The binder covers a surface made mostly of loops, along with the end of a helix and the C-terminal tail, on an RHS repeat-associated core domain-containing protein from an unclassified Pseudomonas.

Target sequence: HRYYDPETAQYLSPDPIGLAGGVRPQGYVDNPLSWVDPLGLASYDGLGPEPGYERGKVHGIKWQESDAIKRAQETGNPQGKWGNKDDLNYAGQRAAELPTGPNGKKGPFFDIPINPDHKSVVYNPDGSKSIPDMIRIRNNGNGTFHGFPIDSKTAGPIF

Starting 65-residue minibinder: GYSFRDMGQKLEFESREEEIDYLIYRLRVTANQIIRYGKYMTPGALEEKIRLYERYLRRLKELLQ

The two are predicted to dock like this:
Amino acid sequence: HRYYDPETAQYLSPDPIGLAGGVRPQGYVDNPLSWVDPLGLASYDGLGPEPGYERGKVHGIKWQESDAIKRAQETGNPQGKWGNKDDLNYAGQRAAELPTGPNGKKGPFFDIPINPDHKSVVYNPDGSKSIPDMIRIRNNGNGTFHGFPIDSKTAGPIF
Amino acid sequence: GYSFRDMGQKLEFESREEEIDYLIYRLRVTANQIIRYGKYMTPGALEEKIRLYERYLRRLKELLQ
């Protein structure tokens, strides 16, 4: 995805006022996650995933293959599925580095290289699978991230 | 500046050349999706993909003038 750099110019317009450490101080949610997880069940190092990603919701770890293929056919866009909790943790760490919108609102999407050791998959409309090379993620501004794996050779437009 | 609203997110580019490179990339990907996957898409999804291709092409023509 060499024609599109999510970090330098396309989404992060130079703004001397808006970029100065915006949500970072108030995004200190990493410590609260350790407080509310007495059994260690939801320990993420960065932003946590949206609630459905650890289960079978769209893009989630347990999302059924047939549902992903059907969604790919209905949208015309291949559909990424998170592979495991480690993949979610990596995405959340990367998303924590991304800007939010004003007043803690969700930020824009960025395409970031996926963890080389990932287990994620992209389902195509013809039923085939691709190995993702990027993740498309955003900082939701509330301690969570939204996103999914993508294959840059077939990725749909950014919404 | 140089900018383009892909679908719902406005993309900004540092230069005309960066926007052209992006559009060429998007045209290539979108054409490949239509060729490889068009017959598996719903008719509505395919139609929207074709309109997207036309939007990228129109913008590229504007920048090349």
């Amino acid at each position: 995805h060499r024609y599109y750099d999510p970090e330098t110019a396309q989404y992060l317009s130079p703004d001397p006022i808006g970029l100065a450490g915006g949500v970072r101080p108030q995004g200190y949610v990493d410590n609260p996650l350790s407080w509310v997880d007495p059994l260690g069940l939801a320990s993420y190092d960065g932003l946590g995933p949206e609630p459905g990603y650890e289960r079978g919701k769209v893009h989630g770890i347990k999302w059924q293959e047939s549902d992903a293929i059907k969604r790919a056919q209905e949208t015309g866009n291949p559909q990424g599925k998170w592979g495991n909790k480690d993949d979610l943790n990596y995405a959340g760490q990367r998303a924590a580095e991304l800007p939010t919108g004003p007043n803690g609102k969700k930020g824009p999407f960025f395409d970031i290289p996926i963890n080389p050791d990932h287990k994620s998959v992209v389902y195509n409309p013809d039923g085939s699978k691709s190995i993702p090379d990027m993740i498309r993620i955003r900082n939701n501004g509330n301690g969570t991230f939204h996103g999914f794996p993508i294959d840059s050779k077939t990725a749909g437009p950014i919404f | 500046g140089y900018s383009f609203r892909d679908m719902g997110q406005k993309l900004e580019f540092e230069s005309r050349e960066e926007e052209i490179d992006y559009l060429i990339y998007r045209l290539r990907v979108t054409a490949n999706q239509i060729i490889r996957y068009g017959k598996y898409m719903t008719p509505g999804a395919l139609e929207e993909k074709i309109r997207l291709y036309e939007r990228y092409l129109r913008r590229l023509k504007e920048l090349l003038q």

All structures and outcomes here are predictions, with no experimental measurements behind them. Each mutant is compared with the parent sequence, the best binder so far.

## Met7

Binder Met7, in a loop, rests against target Pro157 and Phe159. Would a Met7 to Glu mutant outcompete the parent sequence?

No, it is predicted to lose badly, and no reliable binding arrangement emerges. Losing a hydrophobic contact may be costly in this background.

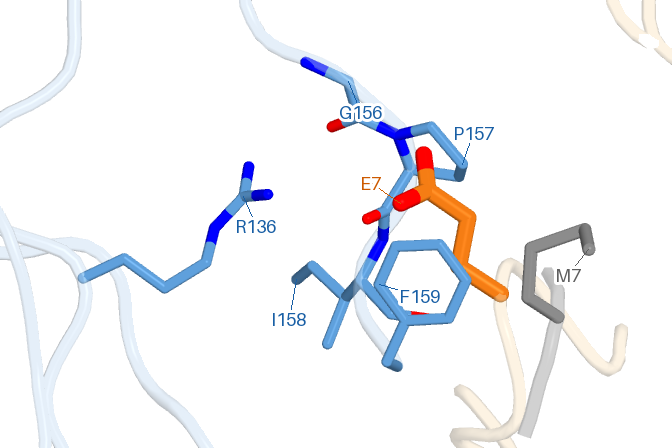
Met7 to Glu, overlaid on the parent's pose near target Pro157 and Phe159, with the old side chain gray, the new orange and target residues blue. Each close-up shows one of several predicted models, with close polar atoms joined by dashes; the text follows the consensus of the predictions, so the two can differ.

## Tyr40

On the binder's first helix, Tyr40 lies against target Pro125 and Asp126. Does Tyr40 to Ala help or hurt?

It helps predicted binding and is carried forward. Alanine keeps the same neighbours, while the binder shifts and its Gln33 gains a hydrogen bond to target Asn77. The smaller side chain may let the helix settle better.

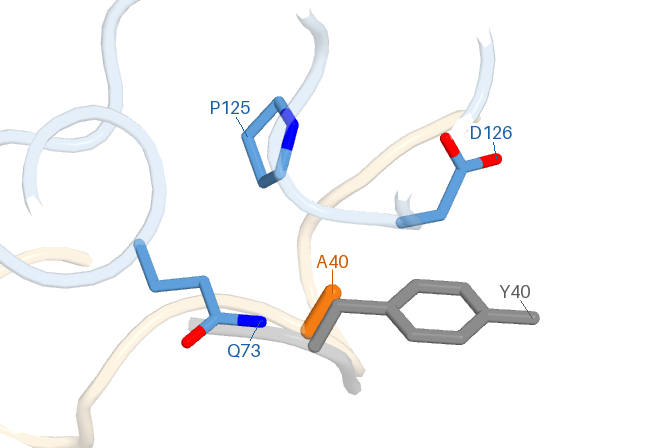
Tyr40 to Ala beside target Pro125 and Asp126.

## Val29, Tyr37, Ala40 and Lys49

Binder Val29 touches target Lys153 and Thr154, Tyr37 and Ala40 meet the target's Pro125 loop, and Lys49 hydrogen-bonds to target Gly76 and Asn77. What verdict would you give Val29 to Asn, Tyr37 to Leu, Ala40 to Asn and Lys49 to His?

Very unfavourable; predicted binding drops sharply. The mutant cannot be placed with confidence, and no substitution can be blamed individually.

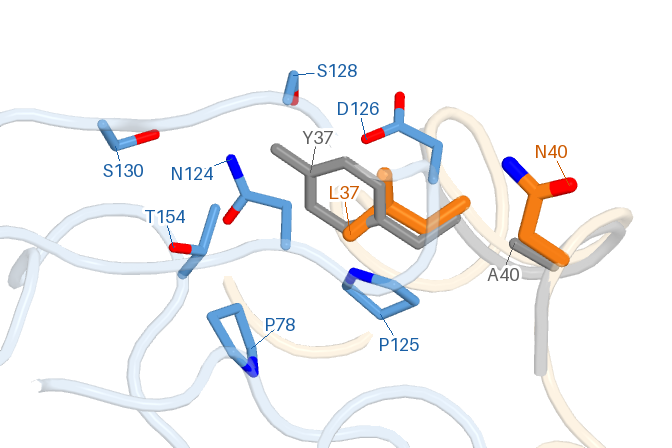
Tyr37 to Leu and Ala40 to Asn, overlaid on the parent's pose near target Asn124, Pro125 and Asp126.

## Leu11 and Gln33

Binder Leu11, on the second strand, grazes target Tyr11, while Gln33 hydrogen-bonds to target Asn77 and the Thr154 backbone. Would Leu11 to Ile with Gln33 to His beat the parent sequence?

No, it is expected to lose. Ile11 brushes target Ile158, and His33 holds target Thr154 but loses the Asn77 bond, a possible cause.

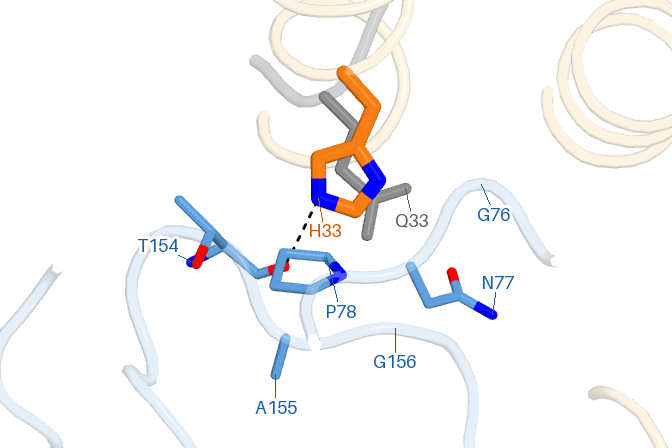
Gln33 to His near target Asn77 and Thr154.

## Gln33

Take binder Gln33 again, bridging target Asn77 and Thr154. Does Gln33 to His alone help or hurt?

It hurts predicted binding. Histidine keeps the backbone bond to target Thr154, but binder Val29 leaves target Lys153 and the bond to target Asn77 disappears. That broken bridge probably matters.

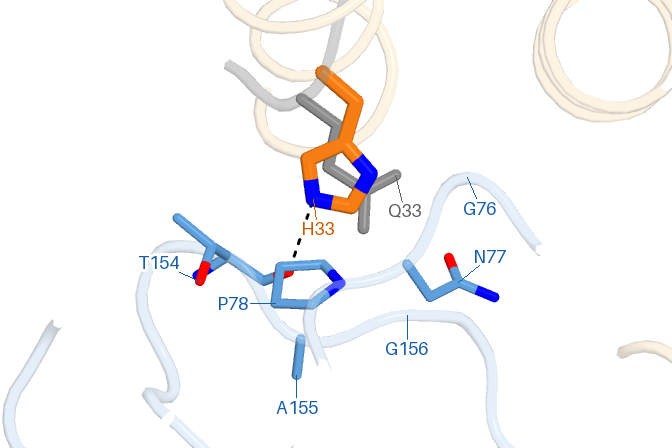
Gln33 to His beside target Asn77, Pro78 and Thr154.

## Asp6, Met7, Tyr37 and Glu48

Binder Asp6 and Met7 touch target Pro157, Tyr37 hydrogen-bonds to target Asn124, and Glu48, on the second helix, has no steady partner. How would you judge Asp6 to Glu, Met7 to Glu, Tyr37 to Trp and Glu48 to Arg?

Favourable; predicted binding rises, and all four are kept. Trp37 covers tyrosine's patch, extends to target Pro78 and Thr154, and hydrogen-bonds to target Asp126. Arg48 bonds to the target's Glu74 backbone and Glu6 reaches target Ile158, although binder Gln33 releases target Asn77. Together the gains may offset Glu7, which was harmful alone.

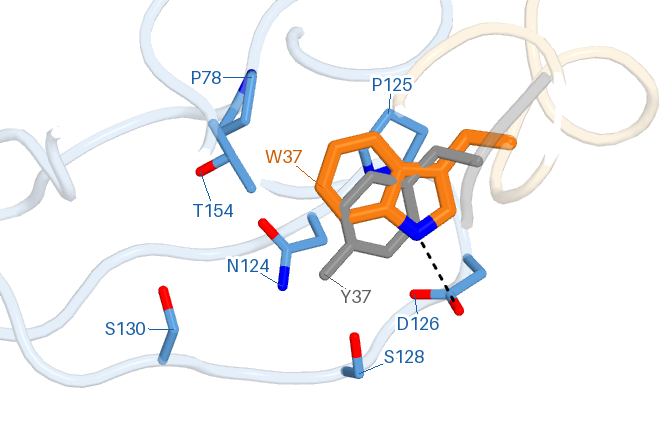
Tyr37 to Trp among target Pro78, Pro125, Asp126 and Thr154.

## Gly8, Trp37, Thr42 and Lys49

Binder Gly8 skims target Phe159, and Trp37 spans target Pro78 and Asp126. Thr42 and Lys49 hydrogen-bond to the target's Gln73 to Asn77 stretch. Would Gly8 to Thr, Trp37 to His, Thr42 to Val and Lys49 to Ile outcompete the parent sequence?

No, the mutant is predicted to fall far behind. The binder shifts, His37 loses target Pro78 and Asp126, and Ile49 cannot make lysine's hydrogen bonds. These losses likely contribute, whereas Val42 retains its backbone bond.

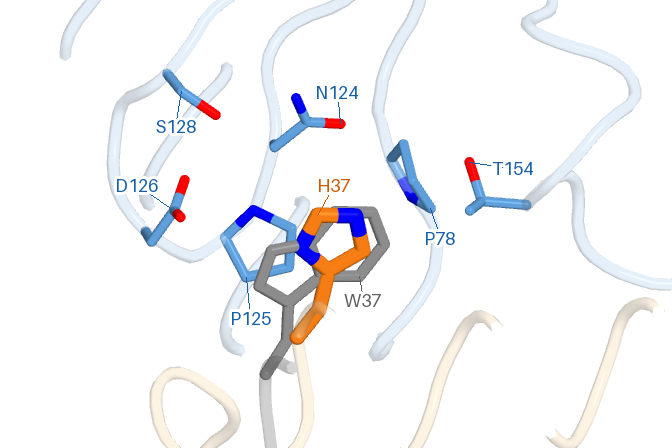
Trp37 to His near target Pro78, Pro125 and Asp126.

## Gln33 and Ala45

Binder Gln33 bonds to the target's Thr154 backbone, and Ala45 lightly meets target Gln73 through Gly76. Do Gln33 to Arg and Ala45 to Thr help or hurt?

They hurt predicted binding greatly. Arg33 adds hydrogen bonds to target Asn77 and Ala155, and Thr45 to target Glu74. Yet the binder moves, and its Gln9 loses its backbone bond to target Phe109. Local gains seem to cost contacts elsewhere.

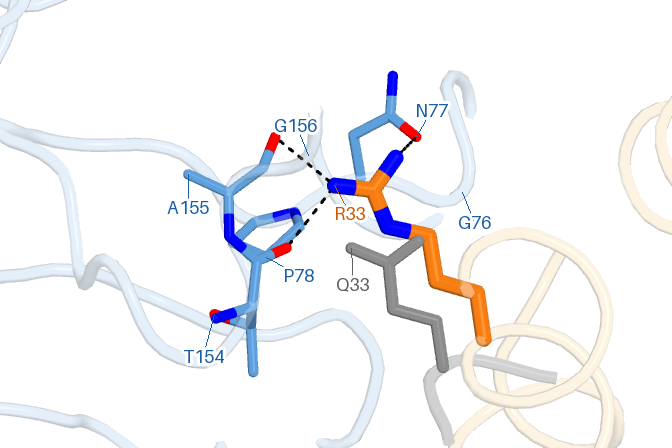
Gln33 to Arg near target Asn77, Thr154 and Ala155.

## Glu7, Glu12, Met41 and Arg48

Binder Glu7 grazes the target's tail and Glu12 its Tyr4. Met41 sits on target Gly76, and Arg48 bonds to target Glu74. What is your verdict on Glu7 to Leu, Glu12 to Asp, Met41 to Trp and Arg48 to Ser?

Unfavourable; modelled binding goes down. Trp41 reaches target Gln73 and Pro125, but Ser48 has no lasting partner and the shifted binder's Val29 loses its packing. The losses may outweigh the new ring's contacts.

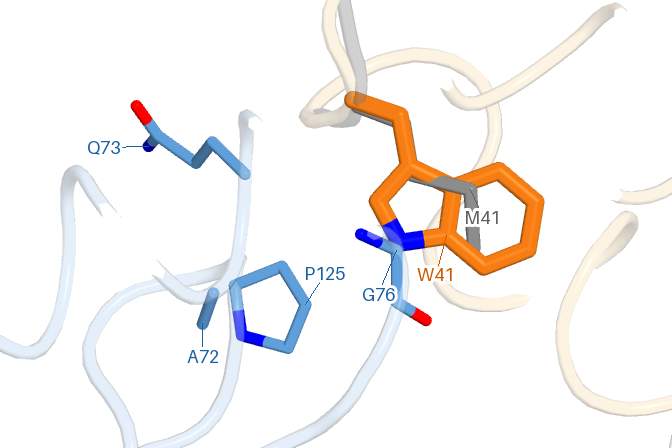
Met41 to Trp beside target Gln73, Gly76 and Pro125.

## Glu7, Phe13, Ala45 and Leu52

Binder Glu7, Phe13 and Ala45 lightly touch the target's tail, N-terminus and helix end, respectively, while Leu52 leans on target Pro157. Would Glu7 to Phe, Phe13 to Ile, Ala45 to Arg and Leu52 to Gly win against the parent sequence?

No, a heavy loss is predicted, with no dependable pose. Glycine may destabilise the second helix and arginine may crowd the interface, but there are no contacts to confirm either.

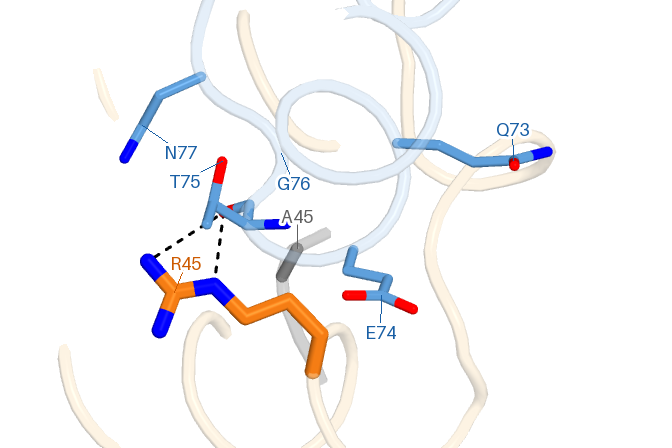
Ala45 to Arg near target Glu74, Thr75 and Gly76.

## Arg28 and Gln33

On the binder's first helix, Arg28 makes no sustained target contact, and Gln33 bonds to the target's Thr154 backbone. Do Arg28 to Glu and Gln33 to His help or hurt?

They help predicted binding, and both are kept. His33 preserves the bond and Glu28 stays unengaged, so contacts do not explain the gain. Histidine may cost less now because the parent sequence already lacks position 33's bond to target Asn77.

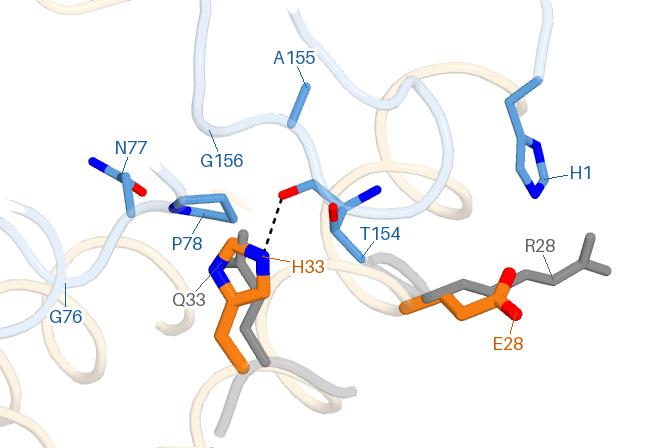
Gln33 to His and Arg28 to Glu, with target His1, Asn77 and Thr154.

## Tyr25

Binder Tyr25 hydrogen-bonds to the target's Ser152 backbone. What verdict does Tyr25 to Ala deserve?

Unfavourable; computed binding falls. Ala25 meets target Pro157 in a shifted pose, and binder Glu6 and Gln9 lose contacts. Tyrosine's bond probably helps keep the helix aligned.

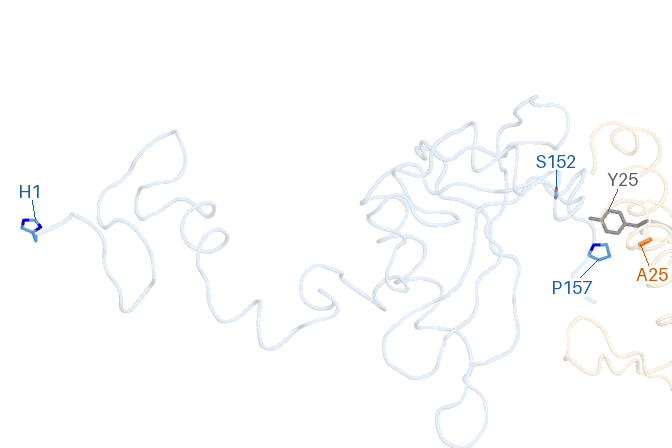
Tyr25 to Ala near target His1, Ser152 and Pro157.

## Arg26 and Arg48

Binder Arg26 and Arg48 bond to the target backbone at Ala155 and Glu74, respectively. Would Arg26 to Gln with Arg48 to Leu outcompete the parent sequence?

No, it is expected to bind far more weakly. The binder sits differently, with Gln26 on target Pro157 and Phe159 and Leu48 disengaged. One or both arginines may act as long tethers.

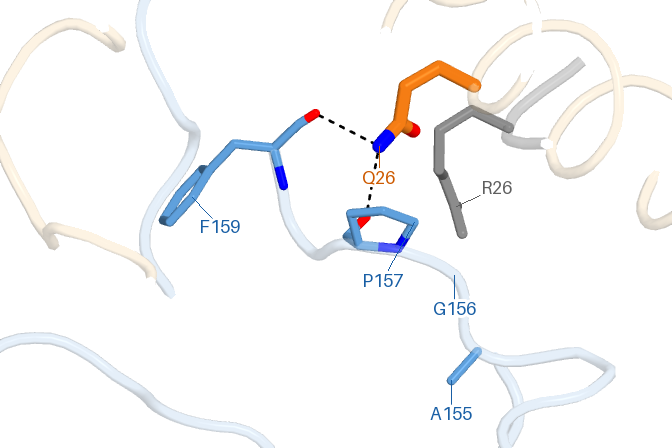
Arg26 to Gln beside target Ala155, Pro157 and Phe159.

## His33 and Arg36

Binder His33 bonds to target Thr154, which binder Arg36 only brushes. Do His33 to Arg and Arg36 to Gln help or hurt?

They hurt severely in the prediction. Gln36 remains peripheral, while Arg33 adds bonds to target Asn77 and Ala155. The binder slides, apparently at the expense of its Glu6 and Gln9 contacts.

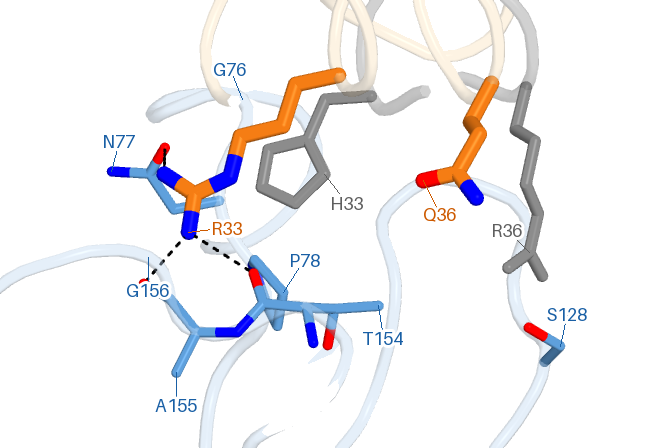
His33 to Arg and Arg36 to Gln near target Asn77, Thr154 and Ala155.

## His33

Consider just binder His33, bonded to the target's Thr154 backbone. How would you judge His33 to Arg alone?

Very unfavourable; predicted binding drops steeply. The same extra bonds appear, but binder Glu6 leaves target Ile158, and binder Gln9 loses target Pro108 and its bond to Phe109. Arginine suffices for the damage, probably because its length forces the binder out of alignment.

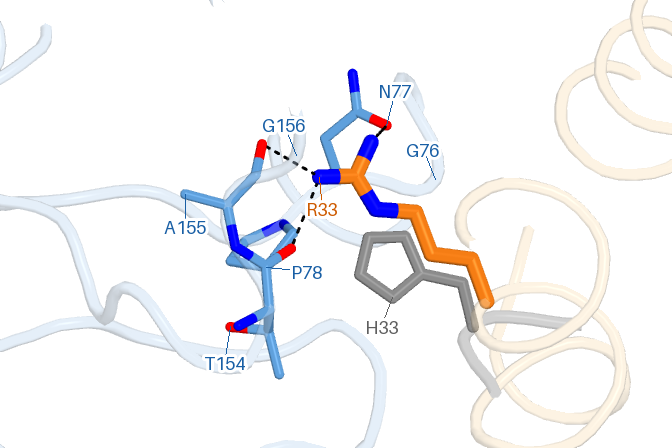
His33 to Arg beside target Asn77, Thr154 and Ala155.

## Phe13, Glu18, Val29 and Leu52

Binder Phe13 and Glu18 lack steady target partners, while Val29 contacts target Thr154 and Leu52 target Pro157. Would Phe13 to Val, Glu18 to Gln, Val29 to Leu and Leu52 to Ile beat the parent sequence?

No, the mutant is predicted to lose by a wide margin. Leu29 keeps its partner, Ile52 does not, and binder Tyr25 and Arg26 lose their bonds to the target backbone. Altered side-chain shapes may reseat the helices.

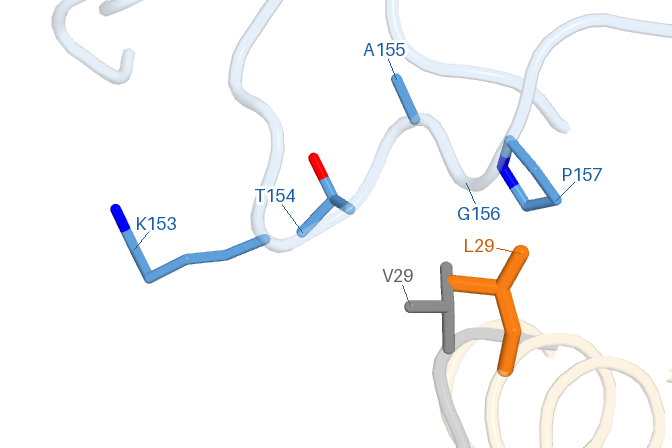
Val29 to Leu near target Lys153 and Thr154.

## What the target wants

The best design is the mutant that introduces Glu28 and His33, inheriting Glu6, Glu7, Trp37, Ala40 and Arg48. It is predicted to bind far better than the start, with a confidently modelled interface.

Final sequence: GYSFREEGQKLEFESREEEIDYLIYRLEVTANHIIRWGKAMTPGALERKIRLYERYLRRLKELLQ

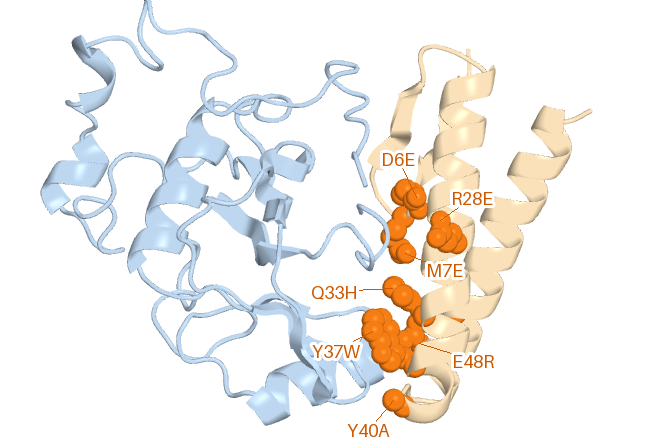
The final complex, with the target pale blue, the binder pale orange and side chains that differ from the start as orange spheres.

The predictions favour a broad aromatic at binder position 37, spanning target Pro78 and the Pro125 loop, with a small residue at 40. They also favour hydrogen bonds to the target backbone: binder Gln9 to Phe109, Tyr25 to Ser152, Arg26 to Ala155, His33 to Thr154, Thr42 to Gln73, Arg48 to Glu74 and Lys49 to Gly76. Binder Val29, Met41 and Leu52 supply nonpolar packing. Many of these preferences rest on contacts or grouped substitutions, and the value of His33 depends on the accompanying sequence.

The predictions disfavour arginine at binder position 33, tyrosine at 40 and trimming Tyr25 to alanine. Above all, they argue against adding local contacts that pull the binder's strands away from target Pro108, Phe109 and Ile158.